# Mutating a nanobody against an ABM domain-containing protein

The starting design is a nanobody that lays its CDR3 loop across strands and a helix of its target, an ABM domain-containing protein, while CDR2 meets an acidic loop.

Target: MPQINVLFRVKVKAGREDEFYKLAGEMGRSTRAEDEGCITFTYHRHTRDPNDFFLYEQWRDREALQAHLDRLKEVYGPVSEGDFLPASLMDFWDDVQVDMYNVVD

Starting nanobody: DVQLVESGGGLVQPGGSLRLSCAASGDTPPFNKMGWYRQAPGKQRELVATIRRGGSTNYADSVKGRFTISRDNAKNTVYLQMNSLRPEDTAVYYCNAQAWSYYEGTDRYWGQGTLVTVSS

Here is the predicted structure of the unmutated complex.
């Protein structure tokens, strides 16, 4: 069962940048502490553009990632039709880009 | 392949109205978000409005209260009702659609654009 490696890029709505900065830090600490199978989960903010964030995340397998997504629904509320993350999180972002990667070693 | 085709652009007097439509055709995935962007001569392309599959909308401040976005998920079609048009709304309007999932990543599609001219 292959490891899941994700680059998750978001553009945060004007005026919500500092609020999301705090939330992203909290999510990172909670995810690393509580979600079994989390290998890496760390948000980064662009050094110049305060609305530009990326999350680099790695999961042991698909089941670990799915359990994380299920826990996000418990913590942050329901997922809207056609979305994959809770509405309360999606409402921070003007844009979301998800890319999947294999490890090169 | 996926194609987005805009229609409904044209010339209108200030204070007038236009309705833009954008239909997706081809091997279309379920789009999570559809929207409209515009680009005036000499300006950067800017967001006008977006609508998610579940109906949640987002509008640029400059169009709030005047423009209304809607979509028909069964037809993979998005609409922009533009009321109280102003000369500064003159631009090429582009349709955009996105399909994404956490496991498959994000795919993005753009139309060729439709010209809206607001002139007295």
């Amino acid at each position: 069962m292959p490891q899941i490696n994700v680059l998750f890029r978001v553009k945060v709505k004007a005026g919500r940048e500092d609020e999301f900065y705090k939330l992203a830090g909290e999510m990172g600490r909670s995810t690393r502490a509580e979600d079994e199978g989390c290998i890496t989960f760390t948000y980064h903010r662009h050094t110049r553009d305060p609305n530009d964030f990326f999350l680099y995340e790695q999961w042991r397998d698909r089941e670990a990632l799915q359990a994380h997504l299920d826990r996000l629904k418990e913590v942050y509320g329901p997922v809207s039709e056609g979305d994959f993350l809770p509405a309360s999180l999606m409402d921070f972002w003007d844009d979301v880009q998800v890319d999947m990667y294999n490890v090169v070693d | 392949d996926v194609q987005l085709v805009e229609s409904g652009g044209g010339l209108v007097q200030p204070g007038g109205s236009l309705r833009l439509s954008c239909a997706a055709s081809g091997d279309t995935p379920p789009f999570n978000k559809m929207g409209w962007y515009r680009q005036a001569p000499g300006k950067q392309r800017e967001l006008v409005a977006t609508i998610r599959r579940g109906g949640s909308t987002n509008y640029a401040d400059s169009v709030k209260g005047r423009f209304t976005i809607s979509r028909d998920n069964a037809k993979n079609t998005v609409y922009l009702q533009m009321n109280s048009l102003r000369p500064e709304d003159t631009a090429v309007y582009y349709c955009n659609a996105q399909a994404w999932s956490y496991y498959e990543g994000t795919d993005r599609y753009w139309g060729q654009g439709t010209l809206v001219t607001v002139s007295s």

Numbering is sequential along each chain, without an antibody scheme. Binder Tyr102 sits among hydrophobic side chains, Thr106 and Arg108 hydrogen-bond to a target strand, and Arg52 forms salt bridges with target Asp83 and Asp91. All structures and changes in binding described here are predicted, not measured. Each mutant is built on, and compared with, the best design so far, called the working design.

## W100N

What happens when a CDR3 tryptophan becomes a small, polar asparagine?

Result: The modelled interface improves, and this becomes the working design. Tryptophan touches target Phe84 and Met90, while asparagine keeps only Phe84. These contacts alone do not explain the gain.

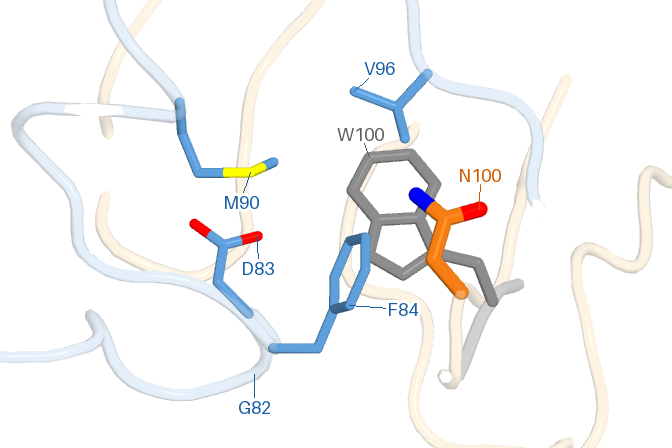
W100N near target Phe84 and Met90, with the old side chain gray, the new one orange and target residues blue. Throughout, dashed lines are the polar contacts of just the one model drawn; the discussion ignores those that don't recur across predictions.

## Y103F/G105A/T106S/D107P

How does CDR3 respond to these four mutations?

Result: The modelled interface deteriorates sharply. Binder Tyr103 and Thr106 previously hydrogen-bond to target Gln66 and Val98, but the mutant cannot be placed reliably. Losing glycine or adding proline may restrict the loop.

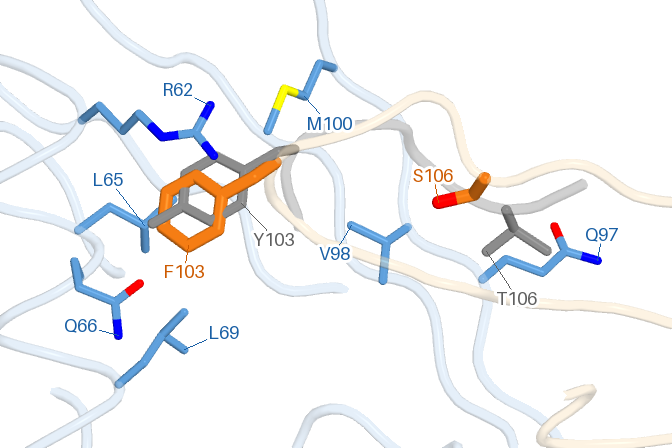
Y103F and T106S beside target Arg62, Gln66, Gln97 and Val98.

## N58R/Y103K/E104K/G105A

What if CDR2 and CDR3 gain positive charge while glycine becomes alanine?

Result: This is predicted to destabilize the complex greatly. No dependable pose emerges to show what replaces the hydrogen bonds from binder Asn58 and Tyr103 to target Asp94 and Gln66. No single mutation can be blamed.

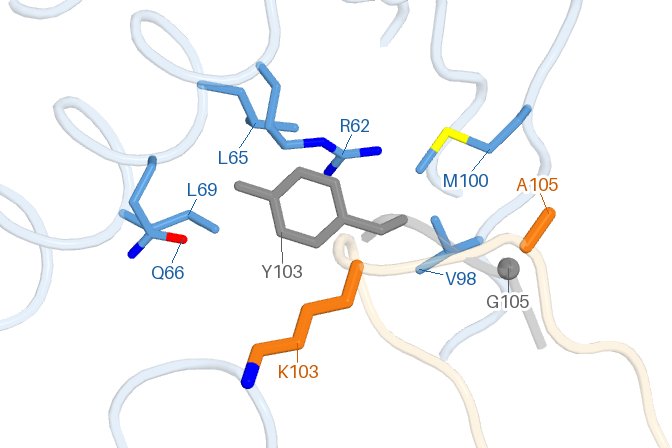
Y103K and G105A with target Arg62, Gln66, Val98 and Met100.

## N100P/Y102W

What do a proline and a larger ring do in CDR3?

Result: A large destabilization is predicted, and the pose becomes uncertain. In the working design, Asn100 touches target Phe84, and Tyr102 is surrounded by target Val6, Phe8, Glu57, Leu65, Leu69, Phe84 and Leu85. Tryptophan may overfill that pocket, or proline may distort the loop.

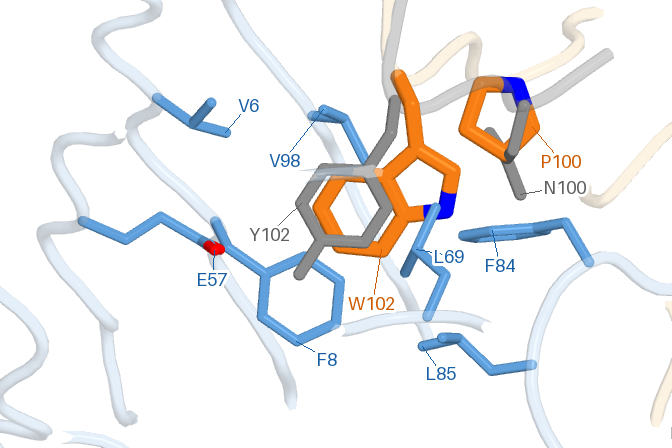
N100P/Y102W among target Phe8, Glu57, Leu69 and Phe84.

## N100W/T106D

What if tryptophan returns to CDR3 alongside an aspartate?

Result: The modelled interface deteriorates. Trp100 reaches target Val96 and Val98, but Asp106 loses threonine's backbone-to-backbone hydrogen bond with target Val98. Elsewhere, hydrogen bonds to target Glu81 and Val96 appear while those from binder Lys33 and Tyr102 vanish, so the cause is unclear.

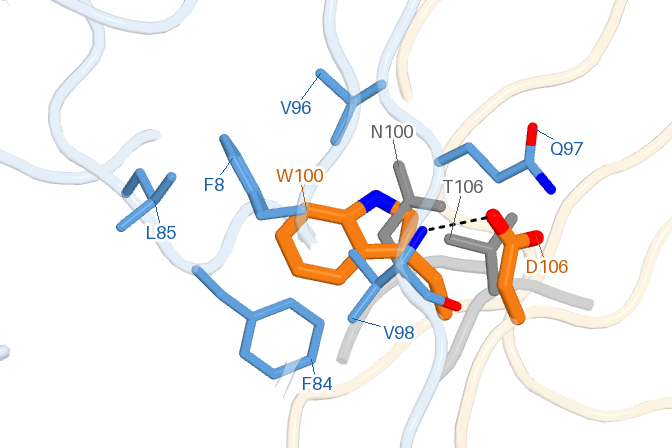
N100W/T106D near target Phe84, Val96, Gln97 and Val98.

## Y103F

Does this CDR3 tyrosine's hydroxyl matter?

Result: Predicted binding is essentially unchanged, and the working design keeps tyrosine. Both rings rest against target Arg62 and Leu65. Phenylalanine trades the hydrogen bond to target Gln66 for contact with Leu69, apparently an even exchange.

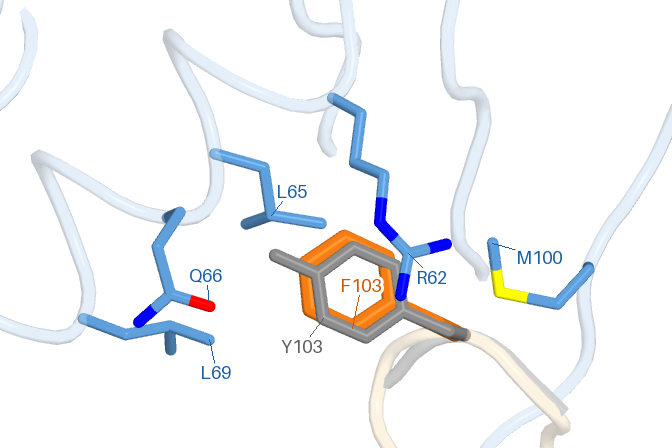
Y103F beside target Arg62, Leu65, Gln66 and Leu69.

## R53Y/G54A

How do tyrosine and alanine fare side by side in CDR2?

Result: The pair is predicted to stabilize the complex and is carried forward. Like arginine, Tyr53 lies against target Glu81 and Gly82, while position 54 still only grazes that glutamate. Binder Asn58 loses its hydrogen bond to target Asp94. A flat ring may suit the loop's glycine, though the contacts reveal no clear advantage.

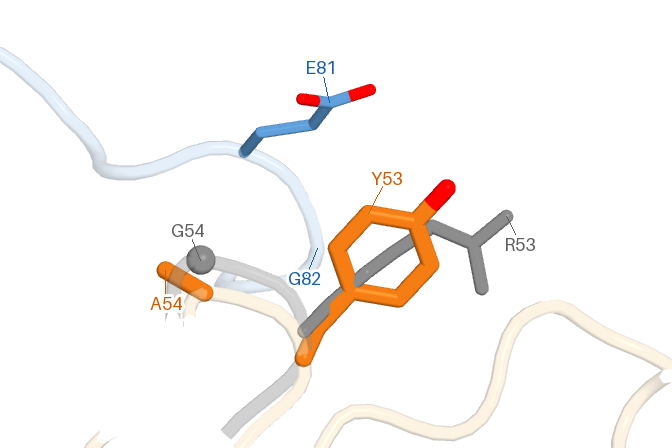
R53Y/G54A next to target Glu81 and Gly82.

## K33I/A99T/Y102L/Y103F

What follows from replacing a CDR1 lysine and three CDR3 residues?

Result: The modelled interface improves, and all four mutations join the working design. Leu102 contacts target Phe8, Leu69, Phe84 and Val98, giving up tyrosine's hydrogen bond to Glu57. Phe103 covers target Arg62, Leu65, Gln66 and Leu69. Ile33 loses lysine's links to target Asp94 and Asp95, and position 99 still has no lasting contact. Binder Asn58 regains target Asp94 and touches Lys13. Nonpolar packing may outweigh the lost polar bonds, but the credit belongs to the set.

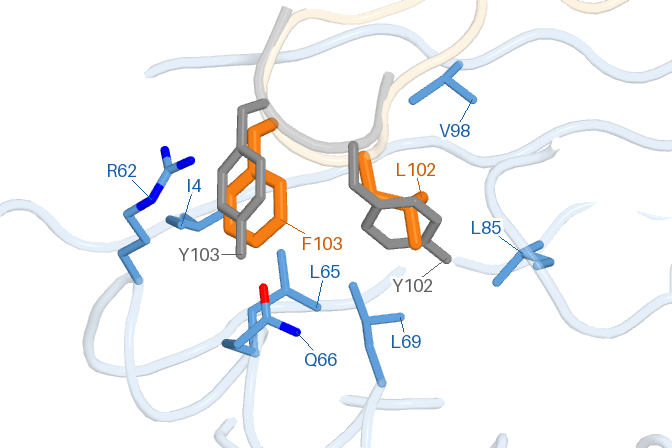
Y102L and Y103F among target Arg62, Leu65, Leu69 and Val98.

## T106E

Can glutamate stand in for this CDR3 threonine?

Result: The mutation is predicted to destabilize the complex severely. Threonine lies against target Gln97 and Val98 and bonds to the latter's backbone, whereas the mutant has no trustworthy pose. A long, charged side chain probably fits poorly so close to the strand.

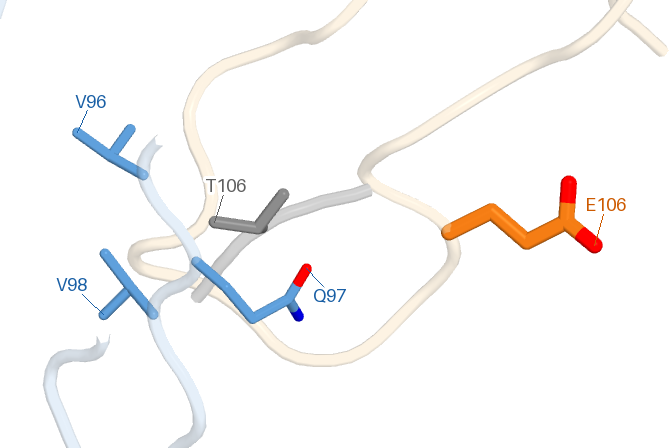
T106E laid onto the earlier design's pose, with target Val96, Gln97 and Val98.

## F103N

What if this CDR3 ring gives way to a small amide?

Result: The modelled interface is about as good as before, and phenylalanine stays. Asparagine replaces packing along the helix with a hydrogen bond to target Arg62. Binder Leu102 gains target Val6, Arg62 and Leu65 while leaving Val98, which may compensate.

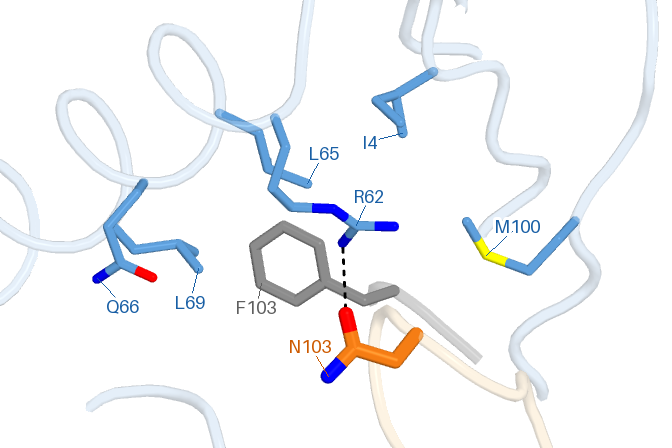
F103N near target Arg62, Leu65, Gln66 and Leu69.

## N58H

How does histidine compare with asparagine in CDR2?

Result: Histidine is predicted to destabilize the complex. The hydrogen bond to target Asp94 survives, but contact with Lys13 goes, suggesting that this position benefits from engaging both.

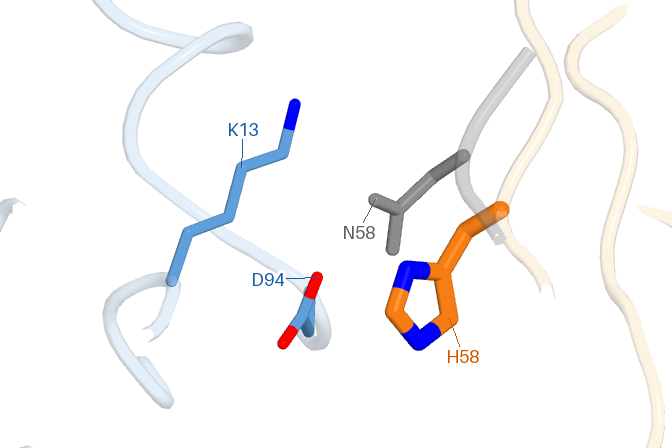
N58H with target Lys13 and Asp94.

## T106S

Does this CDR3 threonine need its methyl group?

Result: Computed binding holds steady, and threonine is retained. Serine preserves the packing against target Gln97 and Val98 and both hydrogen bonds to the Val98 backbone. The methyl group seems dispensable.

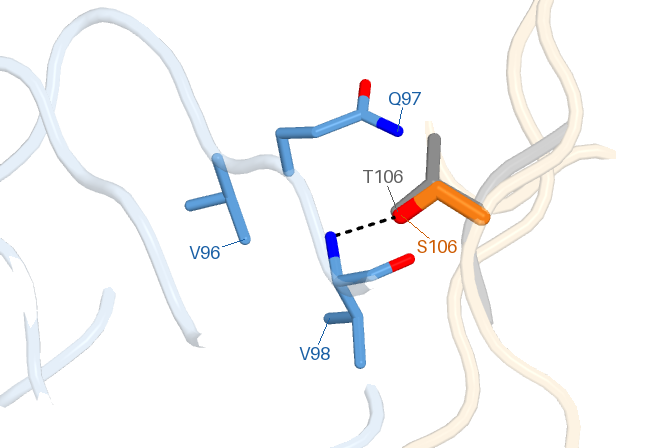
T106S alongside target Val96, Gln97 and Val98.

## N58E

What does a negative charge do at this CDR2 position?

Result: The modelled interface deteriorates. Glutamate forms a salt bridge with target Lys13 but loses the hydrogen bond to Asp94. Unlike asparagine, its charged side chain cannot donate that bond and may repel the aspartate.

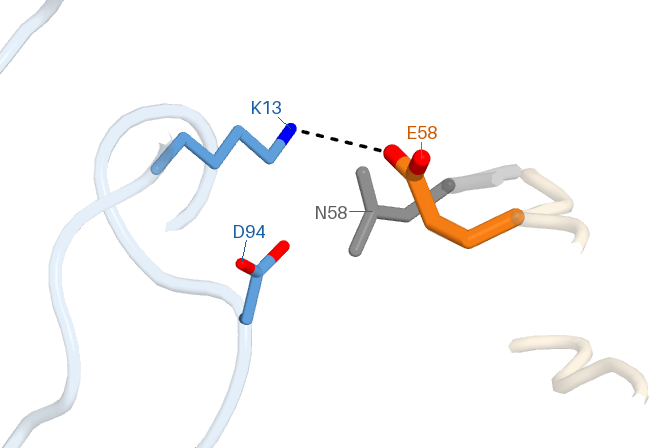
N58E with target Lys13 and Asp94.

## N100W

How does the original CDR3 tryptophan fare alone in the current working design?

Result: Restoring it is predicted to destabilize the complex. It adds target Met90 and Val96 to its contact with Phe84, but binder Gln98 loses its hydrogen bond to target Val96, and binder Phe103 leaves target Gln66. The extra bulk may displace its neighbours.

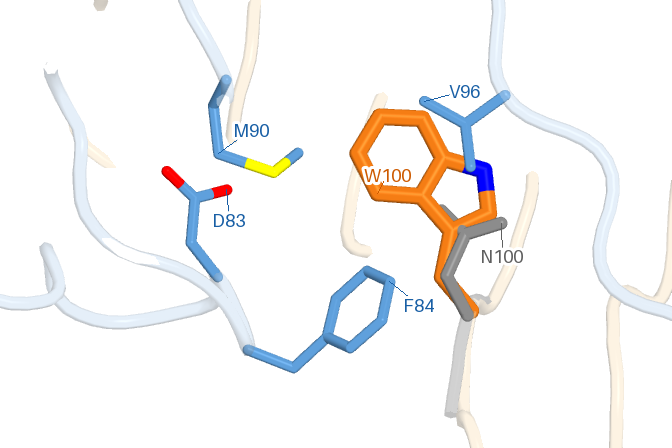
N100W near target Phe84, Met90 and Val96.

## N100V/S101I

What if two polar CDR3 residues become branched and hydrophobic?

Result: The modelled interface deteriorates. Val100 still touches target Phe84, while Ile101 loses serine's faint contacts. Binder Leu102 leaves target Phe84 and Val98, and binder Gln98 switches from target Val96 to Asp95, suggesting a shifted loop.

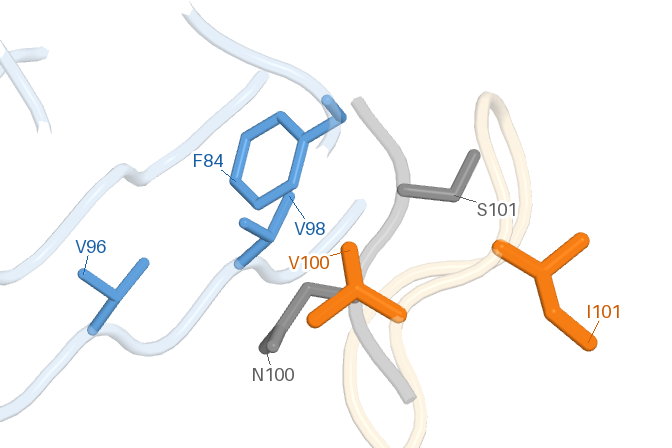
N100V/S101I beside target Phe84, Val96 and Val98.

## N58Y/R108K

What comes of pairing a CDR2 tyrosine with a CDR3 lysine?

Result: Strong destabilization is predicted. Tyr58 keeps target Asp94 but loses Lys13. Lys108 still bonds to target Gln97 but lacks arginine's salt bridge to Asp95 and hydrogen bond to the Val96 backbone. Arginine's branched tip can reach more partners, which may explain part of the loss.

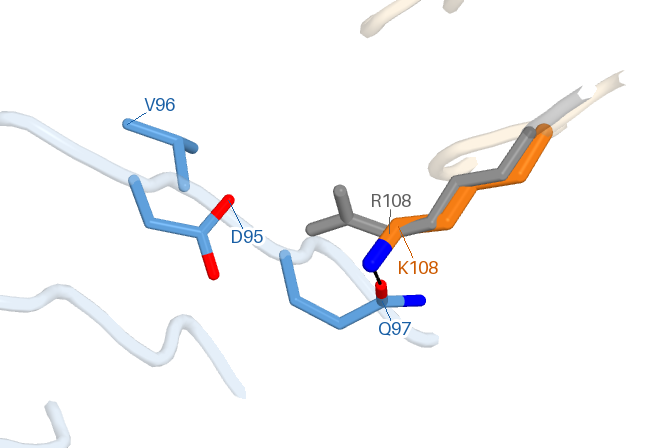
R108K with target Asp95, Val96 and Gln97.

## Q98G/S101L

What if CDR3 sheds one side chain and enlarges another?

Result: The modelled interface deteriorates greatly, leaving no reliable pose. Beforehand, binder Gln98 bonds to the target's Val96 backbone and Ser101 only brushes the surface. Losing that bond, loosening the loop or crowding from leucine could each contribute.

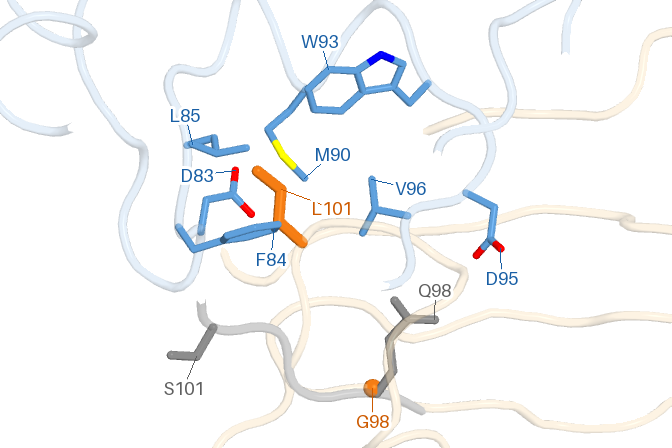
Q98G/S101L laid onto the earlier design's pose, with target Phe84, Met90, Asp95 and Val96.

## Y53H/G105I

How do histidine in CDR2 and isoleucine in CDR3 fare together?

Result: They are predicted to destabilize the complex substantially. His53 keeps target Glu81 and Gly82. Ile105 presses against target Asp99 and Met100, where glycine makes little contact, and binder Leu102 loses target Val98. The contacts hardly explain so large a drop, though the loop may need glycine's flexibility.

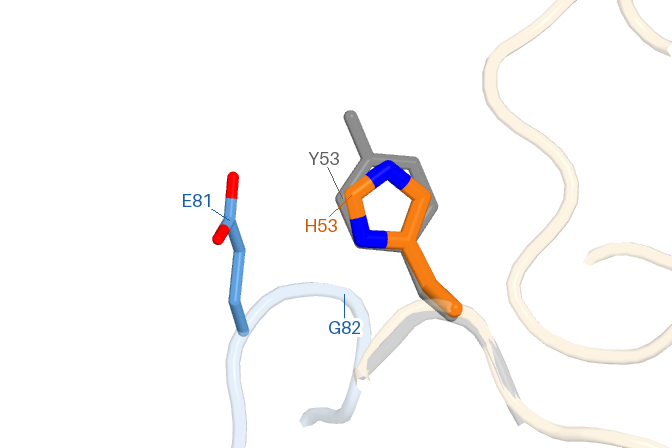
Y53H next to target Glu81 and Gly82.

## R52E/N100V/L102M/F103L

What does a CDR2 charge reversal do alongside three nonpolar CDR3 replacements?

Result: The modelled interface deteriorates steeply. Glu52 loses arginine's salt bridges to target Asp83 and Asp91 and its hold on Met90. Val100 adds target Val98, Met102 keeps leucine's partners, and Leu103 loses target Gln66 and Leu69. Binder Asn58 and Gln98 also lose their hydrogen bonds. Charge repulsion is a plausible cause, but is not tested alone.

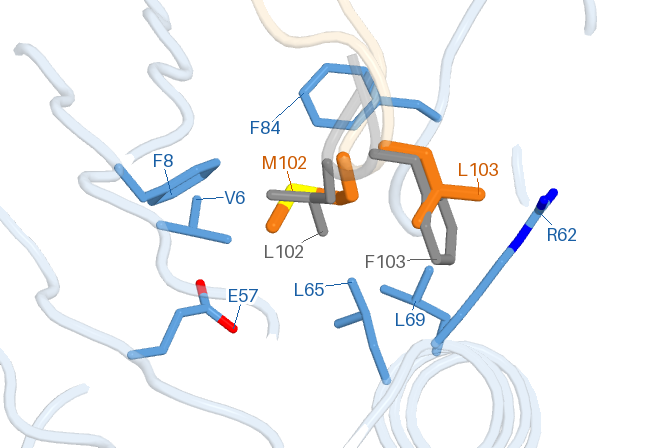
L102M and F103L among target Phe8, Arg62, Leu65, Leu69 and Phe84.

## The final design and what the target wants

The best design carries K33I/R53Y/G54A/A99T/W100N/Y102L/Y103F and is predicted to form a far more stable complex than the starting nanobody.

Final nanobody: DVQLVESGGGLVQPGGSLRLSCAASGDTPPFNIMGWYRQAPGKQRELVATIRYAGSTNYADSVKGRFTISRDNAKNTVYLQMNSLRPEDTAVYYCNAQTNSLFEGTDRYWGQGTLVTVSS

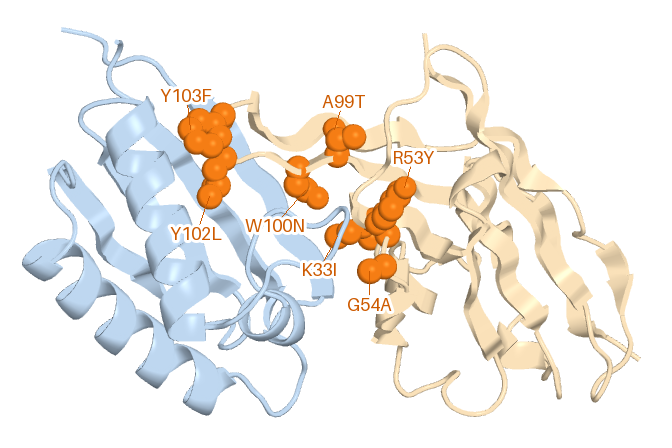
The final complex, with the target pale blue, the binder pale orange and side chains that differ from the start as orange spheres.

In CDR3, the predictions favor a hydrophobic residue such as Leu102 in the pocket formed by target Phe8, Leu69, Phe84 and Val98. Binder position 103 is more permissive, with tyrosine and asparagine each matching phenylalanine. At position 100, asparagine is preferred to tryptophan despite touching less of the target. Along the target strand from Asp95 to Val98, the favored design forms hydrogen bonds through binder Gln98, Arg108 and a small hydroxyl-bearing residue at 106, where serine does as well as threonine.

In CDR2, the predictions favor Asn58 spanning target Lys13 and Asp94. They also support a positive Arg52 facing target Asp83 and Asp91, and Tyr53 against the target loop, though the evidence for these two, as for binder Gln98, Leu102 and Arg108, comes from combined mutations.

The predictions argue against glutamate at binder position 106 and histidine or glutamate at 58. They also disfavor the tested combinations that put proline into CDR3, replace Gly105, enlarge Ser101 or reverse the charge of Arg52.